The target is orotate phosphoribosyltransferase, possibly a single domain of it, with the sequence MVEMGALKFGRFRLKSGKISNYYVDVKTALTRPEFLEEVARRFSELPLEYDRVAGLELGGVPLAVAVGLKKALPYVIIRKEEKSYGTGGRFVGEIPRGEVILIVEDVITTGGTTLSGIKAVREAGGVVKDVAVVVDREEGGREAIERDGATVHSLLTAADLLKVKREEGEN

The binder is an 83-residue minibinder, and the first parent is the starting design: DEEEEEDEEEEAAERREERRELRRMIRRIIRQLRKAERKAAGSSGSRSDRLKAKLLRKLLLILLLQEAELAAEEEEEEAEEAQ

Predicted structure:
């Protein structure tokens, strides 16, 4: 049984030996090719329609690149803050008017950063229907984003991570 | 300080063995996932096949995340020793 296999090898510990309910360093894990490729595959397999992939700085950037390459679609980076001077703005790349943009994220907590990105894309003329995220920490962000009119698709939740930790600790 | 150094070497060896075991489990889970996905996609695919594939997909991501954490710890230790 897959669950029994995880329990049999359940000697995984949090870094430094400190206990945390659901510590997740997704941003660092995305620098590893095996993890990034699997996440990008999962995002690409979602039955969604989109013309371009947008990643919020910084954790969304590797995701947008990887999904863009797999789908042969252009990507765009949404900066954390707008540039004050020059020709820069909120984006690296383009948001053509009327294009459907898939937003990708590493982690959603309260949803504020994601909502800011959605607003920026819509103000540029893009259409945001869906957000794909590696981990939904279940801290209200999904609800806030969905109230705003986009659908959240998560690969993992905080509950998923707690289930594995609980089974490991029952040894 | 020889005792302290021996303890650190034992801990490093245990982490490397944990990582090897984790990589073996990851490979096994990948094989099981590919099999479950083929069954779920077939004309006779069942709800049980789809649920198994869904569970294996989540388990694989969690194991890859854990492997990445162990790899980062090993790399930090190697960098510290090189100083």

Every structure and every effect on binding described here is computed by a model; none has been measured, and none should be taken as an experimental result.

Trial 1 combines Leu22Phe in helix 1 with Leu65His in helix 2. The pair is predicted to be strongly harmful, and the parent stands. In the parent, binder Leu22 rests on target Phe12 and binder Leu65 on target Phe35; with the substitutions, the model finds no reliable way of docking the binder. Histidine is more polar than leucine, which probably suits the surface of Phe35 poorly, but the trial does not separate the two changes.

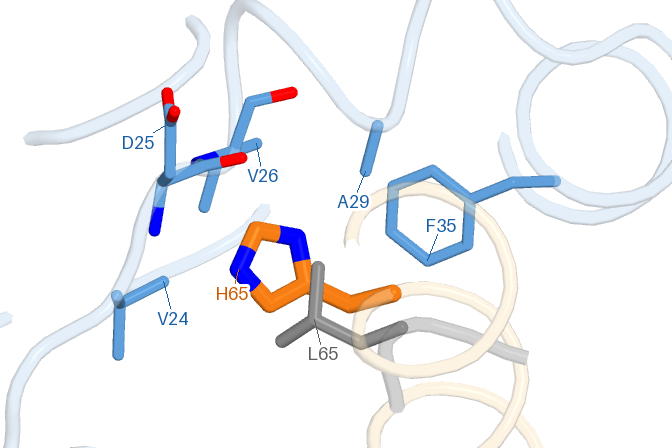
Close-up of Leu65His, with the old side chain in gray, the new one in orange and target residues Val24, Asp25, Val26, Ala29 and Phe35 in blue. These views use one predicted model apiece and draw its polar contacts as dashes; the description keeps to bonds found in a majority of the models.

Trial 2 brings together Arg19Leu in helix 1 and Lys58His in helix 2. A strongly harmful effect is predicted, so neither is kept. Binder Arg19 sits near target Arg32, a like charge that leucine would remove. Binder Lys58 lies against target Leu156 and Asp160 and forms a salt bridge with Asp160. Histidine is often uncharged, so it may pair less well with that acid. No trustworthy pose remains to show what replaces these contacts.

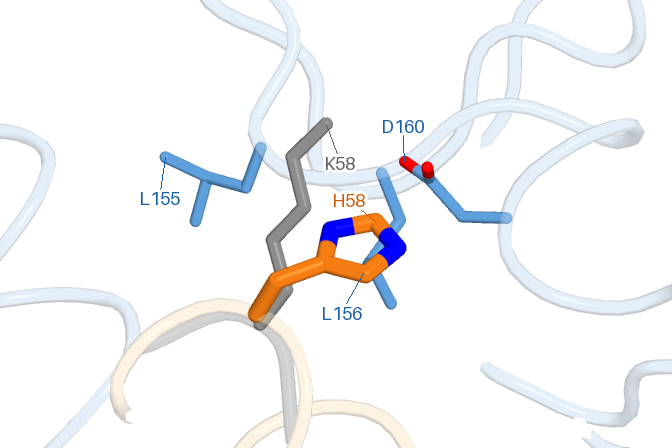
Close-up of Lys58His with target residues Leu155, Leu156 and Asp160.

Trial 3 pairs Lys58Leu with Leu60Val, both in helix 2. Together they are predicted to be strongly harmful, and the parent is unchanged. Leucine at position 58 could still touch target Leu156, but it has no charge to offer target Asp160, a likely part of the problem. Binder Leu60, which lies against target Glu38, becomes a smaller nonpolar residue. The modelled binding pose is again lost, so the two effects cannot be told apart.

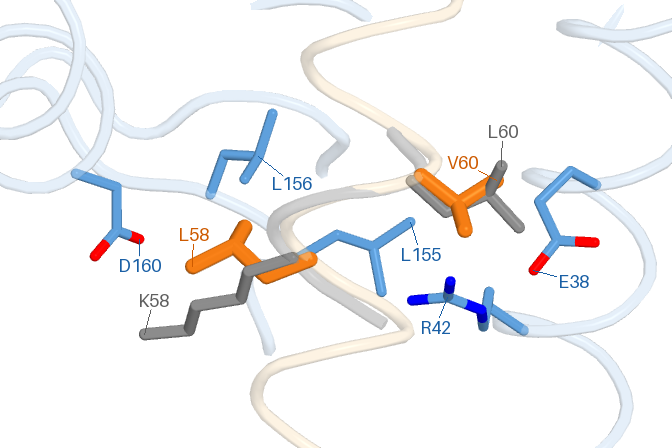
Close-up of Lys58Leu and Leu60Val with target residues Glu38, Arg42, Leu155, Leu156 and Asp160.

Trial 4 carries Glu21Asp in helix 1 and Leu61Tyr and Leu65Met in helix 2. The set is predicted to be strongly harmful and is dropped. Binder Glu21 has no lasting contact with the target, whereas binder Leu61 touches target Phe35, Glu38, Arg42, Leu155 and Leu156. Tyrosine is larger and carries a polar hydroxyl, which may not fit among so many neighbors. Methionine at position 65 stays nonpolar, but without a dependable pose its role is unclear.

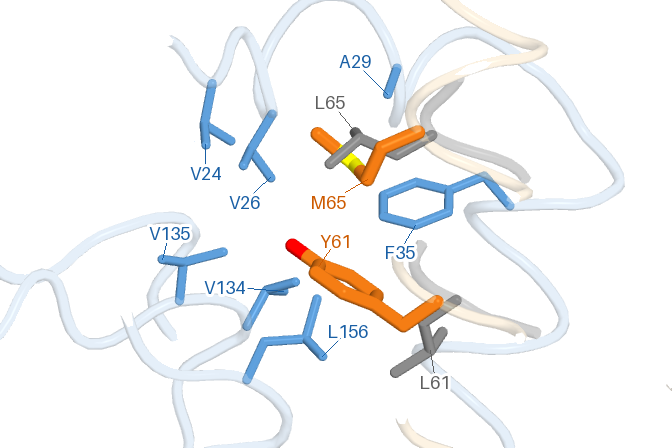
Close-up of Leu61Tyr and Leu65Met with target residues Val24, Val26, Ala29, Phe35, Val134, Val135 and Leu156.

Trial 5 tests Glu21Arg and Leu22Phe in helix 1 with Leu60Met in helix 2. The prediction is strongly harmful, and the parent remains. Binder Glu21 makes no steady contact, Leu22 rests on target Phe12, and Leu60 lies against target Glu38. Phenylalanine is bulkier than leucine and arginine reverses a charge, but the model gives no settled pose, and the parent's contacts do not single out a cause.

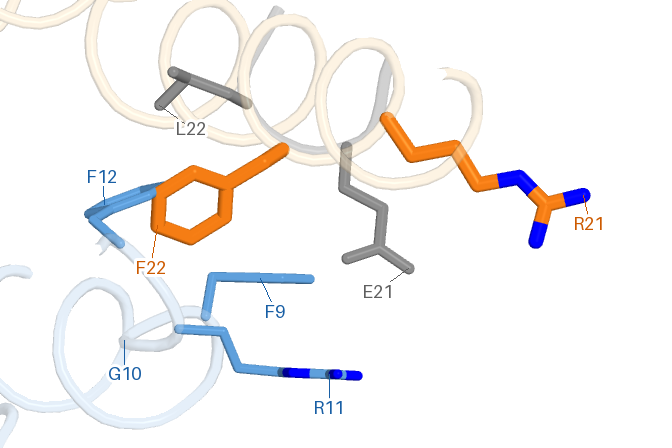
Close-up of Glu21Arg and Leu22Phe with target residues Phe9, Gly10, Arg11 and Phe12.

Trial 6 joins Leu33Phe and Glu37Gln in helix 1 to Glu75Trp in helix 2. This combination, too, is predicted to be strongly harmful, and it is not carried forward. Binder Leu33 only grazes target Arg41 and Arg42, while binder Glu37 and Glu75 form salt bridges with target Arg41 and Arg32. Losing both negative charges at once may contribute, though the variant's binding mode is too uncertain to confirm it.

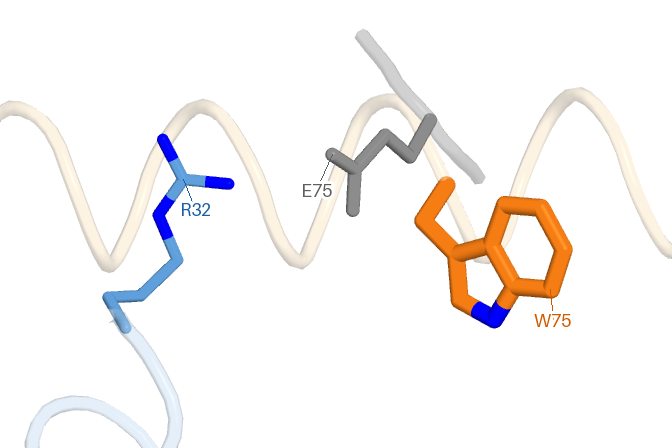
Close-up of Glu75Trp with target residue Arg32.

Trial 7 makes Glu18Gln in helix 1 and Leu60Met and Glu75Asn in helix 2. The set is predicted to be harmless but brings no gain, so the parent stays. Binder residue 18 moves from a glancing contact with target Arg11 to a fuller one with Phe12, and Met60 keeps the contact with Glu38. Asn75 loses the salt bridge with target Arg32, but binder Glu67 forms one there instead, which may compensate. Binder Arg34 and Arg57 also come near target Arg41, a like charge.

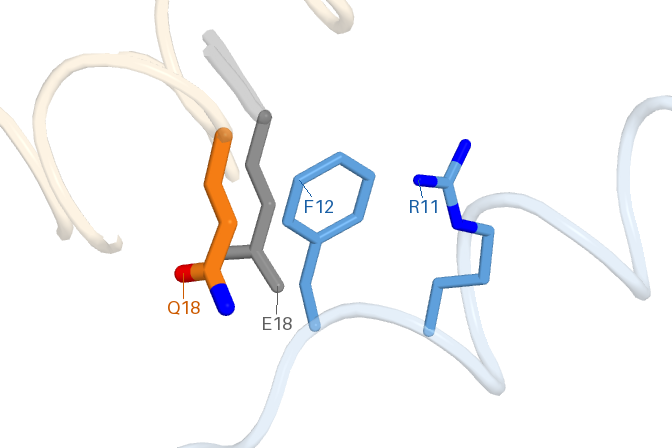
Close-up of Glu18Gln with target residues Arg11 and Phe12.

Trial 8 introduces Glu18Asp in helix 1 with Leu55Phe and Glu73Gln in helix 2. The effect is predicted to be neutral, and the parent is kept. The binder shifts: Asp18 lies against target Leu14 and hydrogen-bonds to Ser16, including its backbone, while Phe55, formerly without a contact, reaches target Leu7. Residue 73 trades a faint touch on Ser16 for one on Tyr22, and binder Glu14 now meets Ser16. Why these additions bring no predicted benefit is not evident from the contacts.

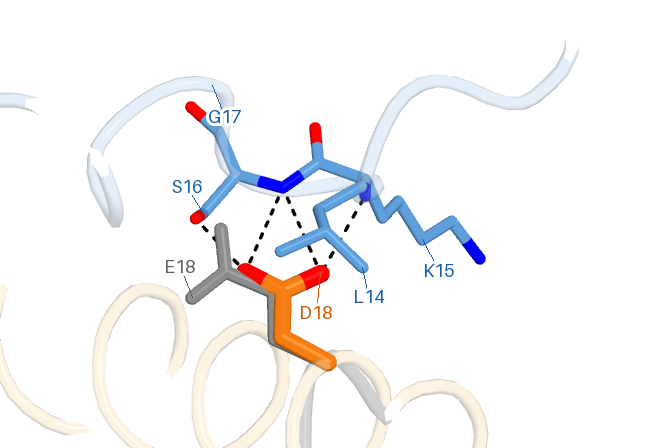
Close-up of Glu18Asp with target residues Leu14, Lys15, Ser16 and Gly17.

Trial 9 places Leu33Val in helix 1 alongside Leu65Glu in helix 2. It is predicted to be strongly harmful, and both changes are discarded. Binder Leu33 makes only marginal contact with target Arg41 and Arg42, whereas Leu65 sits on target Phe35. A negative charge against that aromatic, nonpolar side chain is probably unfavorable. The model again fails to commit to a pose, and valine's share cannot be excluded.

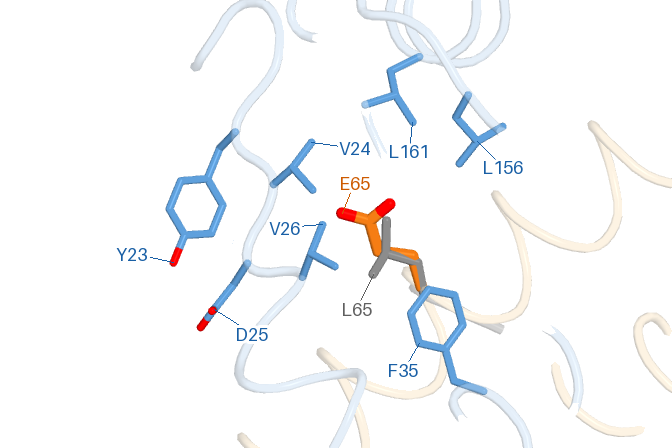
Close-up of Leu65Glu with target residues Tyr23, Val24, Asp25, Val26, Phe35, Leu156 and Leu161.

Trial 10 contains Lys58Gln and Gln66Lys, both in helix 2. They are predicted to be harmless overall, without improving on the parent, which stands. The binder, however, docks differently. Gln58 leaves target Leu156 and Asp160 for Val65 and Tyr75, hydrogen-bonding to the latter; Lys66 leaves Phe12 and forms a salt bridge with target Glu57. The opposite charges suit this new location, but the result says little about whether the original site tolerates either residue.

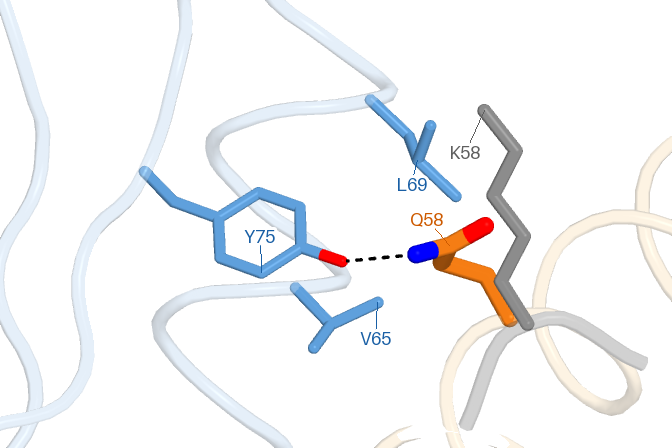
Close-up of Lys58Gln with target residues Val65, Leu69 and Tyr75.

Trial 11 changes helix 2 twice, with Glu73Lys and Glu75Gln. No real effect is predicted, and the parent is retained. Binder Glu73 only skims target Ser16, and Lys73 has no steady contact. Gln75 lacks the charge needed for the salt bridge with target Arg32, but binder Glu67 again supplies one, a plausible reason the loss costs little.

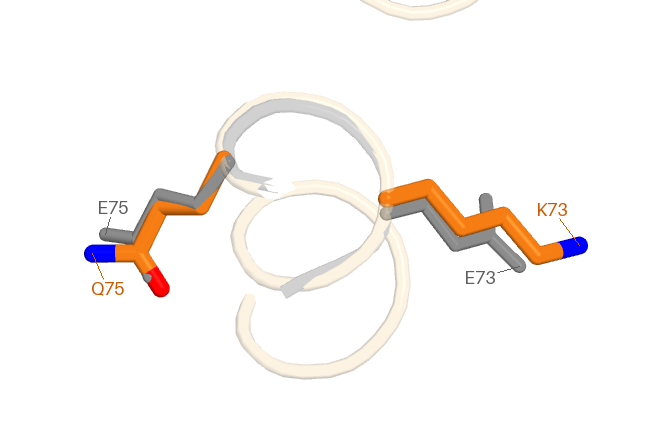
Close-up of Glu73Lys and Glu75Gln, with no target residue close enough to be drawn.

Trial 12 couples Glu18Met in helix 1 with Arg57Met in helix 2. The pair is predicted to be helpful, and both substitutions go into the new parent. Met18 replaces a marginal contact with target Arg11 by fuller ones with Lys8 and Phe9. Binder Arg57 sat on target Arg42 with a backbone hydrogen bond but also a like charge; Met57 keeps the side-chain contact without the charge, which probably eases repulsion. As the pose shifts, binder Glu37 forms a salt bridge with Arg42, though near target Glu45, and Glu14 reaches Phe12, while Leu61 leaves Arg42. The two substitutions' shares remain unknown.

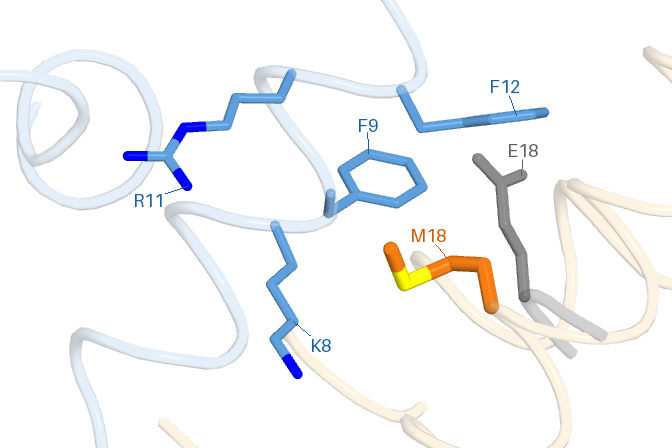
Close-up of Glu18Met with target residues Lys8, Phe9, Arg11 and Phe12.

Trial 13 applies Leu65Arg and Glu69Met, both in helix 2, to this parent. The result is predicted to be strongly harmful, and the parent holds. Here binder Leu65 touches target Val26 and Phe35, and binder Glu69 lies on Val24 and forms a salt bridge with Arg13. Arginine would put a charge against nonpolar side chains, and methionine cannot keep the salt bridge; either could matter. No pose is predicted firmly enough to decide.

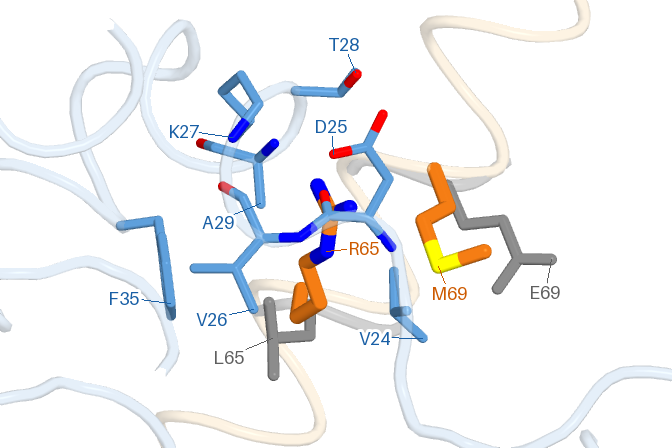
Close-up of Leu65Arg and Glu69Met with target residues Val24, Asp25, Val26, Lys27, Thr28, Ala29 and Phe35.

Trial 14 unites Arg15Leu and Glu21Asp in helix 1 with Ile62His in helix 2. It is predicted to be plainly harmful, though less so than the trials that lose their pose, and nothing is kept. Leu15 exchanges target Phe12, and a like charge near Lys18, for Leu14. Asp21 loses the salt bridge with target Lys8, and His62 keeps Leu161 and Val164 but loses Leu156, perhaps because it is more polar. Binder Glu14, Leu65 and Glu69 also lose contacts, with Phe12, Val26 and Arg13, so no one change can be blamed.

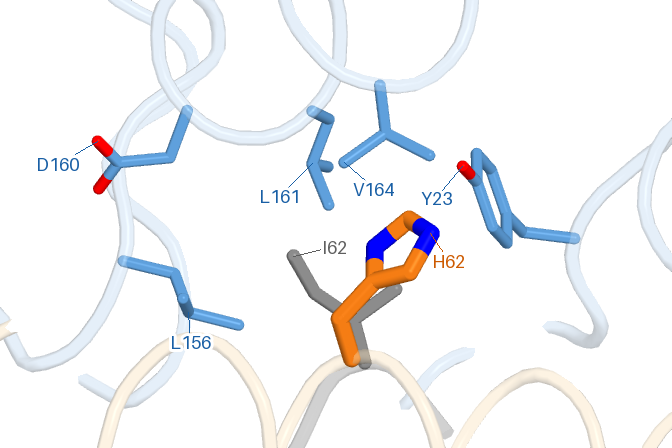
Close-up of Ile62His with target residues Tyr23, Leu156, Asp160, Leu161 and Val164.

Trial 15 assembles Leu22Ile in helix 1 with Leu61Arg and Gln66Val in helix 2. A strongly harmful outcome is predicted, leaving the parent in place. Binder Leu22 grazes target Phe9, Gln66 lies against the same residue, and Leu61 touches Phe35, Glu38, Leu155 and Leu156. Arginine's charge is a poor match for the three nonpolar neighbors, which may explain much of the loss, but the binding mode is unresolved and the other two changes are not cleared.

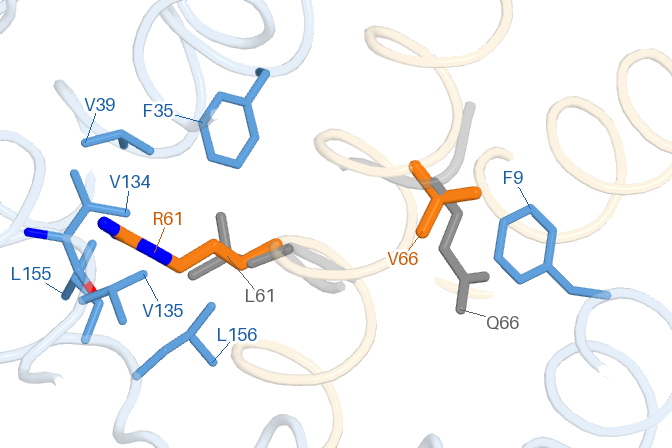
Close-up of Leu61Arg and Gln66Val with target residues Phe9, Phe35, Val39, Val134, Val135, Leu155 and Leu156.

Trial 16 sets Arg28Leu in helix 1 beside Glu75Tyr in helix 2. Both together are predicted to be harmless, and the parent is not replaced. Position 28 touches target Met1 before and after, a contact that needs no charge. Tyr75 gives up the salt bridge with target Arg32, and no substitute appears, which suggests that this charge pair contributes little to the prediction.

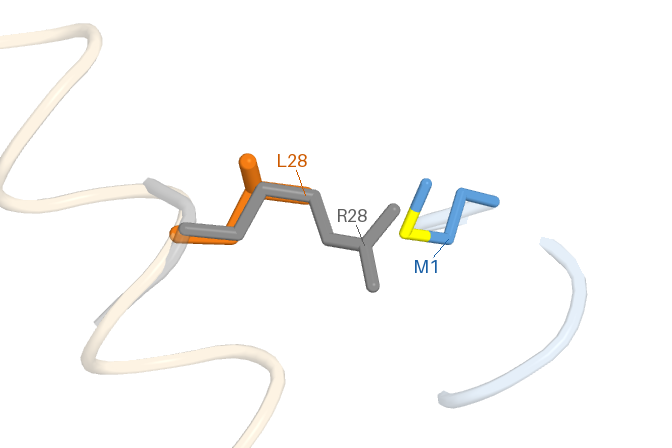
Close-up of Arg28Leu with target residue Met1.

Trial 17 sees Leu33Ala in helix 1 combined with Leu65Met in helix 2. The prediction is again neutral, and the parent continues. Ala33 loses only slight contacts with target Glu38 and Arg42. Met65 stays on Phe35 and swaps Val26 for Ala29, as expected of another nonpolar side chain. The pose shifts: binder Met25 moves from target Gly5 to Ala6 and Phe9, and Arg34 meets Arg41, while Glu21 loses its salt bridge with Lys8 and Arg15 moves away from Lys18.

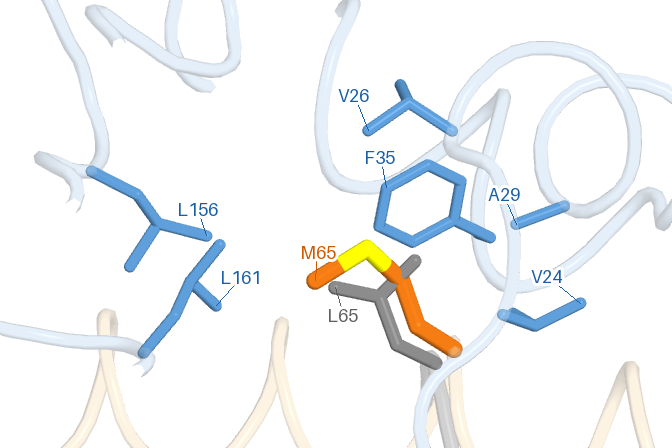
Close-up of Leu65Met with target residues Val24, Val26, Ala29, Phe35, Leu156 and Leu161.

Trial 18 merges Ile30Lys in helix 1 with Leu55Arg and Leu65Met in helix 2. The set is predicted to be helpful, and all three substitutions are carried forward. Binder Ile30 has no steady contact, but Lys30 forms a salt bridge with target Glu34, a natural pairing of opposite charges and the clearest candidate for the gain. Arg55 touches nothing on the target, as before. Met65 keeps Phe35 but loses Val26. Elsewhere, binder Met25 gains Phe9, while Leu70 loses Phe9 and Glu73 its salt bridge with Arg13. No variant isolates Lys30's contribution.

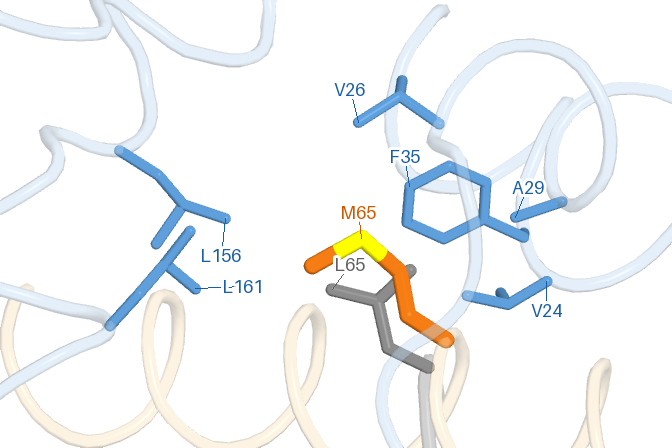
Close-up of Leu65Met with target residues Val24, Val26, Ala29, Phe35, Leu156 and Leu161.

The best design overall is the one from trial 18, which carries Glu18Met, Ile30Lys, Arg57Met, Leu55Arg and Leu65Met and is predicted to bind far better than the starting design: DEEEEEDEEEEAAERREMRRELRRMIRRIKRQLRKAERKAAGSSGSRSDRLKAKRLMKLLLILLMQEAELAAEEEEEEAEEAQ

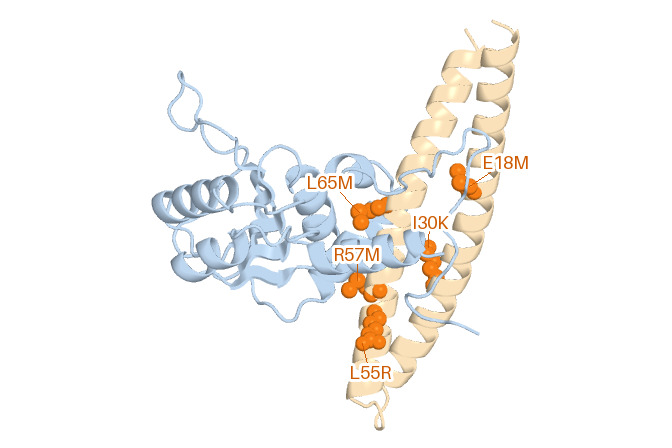
The whole final complex, with the target in pale blue, the binder in pale orange and the side chains that differ from the start as orange spheres.

What this target wants, according to the predictions, is a nonpolar stripe along the binder's helix 2, framed by well-placed charges. Leu61, Ile62, Leu64 and Met65 carry the center, against target Phe35, Leu155, Leu156, Leu161 and Val164. The predictions favor leucine at 61, and leucine or methionine at 65; histidine, glutamate and arginine at 65 appear only in strongly harmful sets, though always with other changes. Position 64 is never varied. Position 60 accepts methionine in one neutral set.

At the edges, charge matters more. Lysine at 58 suits target Asp160, and no replacement is predicted to hold the original pose. Lys30, with its neighbor Arg23, faces target Glu34, while Glu37 pairs with Arg42. Near Arg42, an uncharged side chain such as Met57 looks preferable to another positive charge. The salt bridge from Glu75 to Arg32 seems dispensable, since three replacements fall in neutral sets.

In helix 1, methionine at 18 is favored beside target Phe12, and leucine at 22 is the cautious choice, because phenylalanine and isoleucine occur only in harmful sets. Above all, the predictions advise against putting charge into the nonpolar stripe or like charges against the target's arginines. Most substitutions were tried in company, so these preferences are best treated as hypotheses to test one at a time.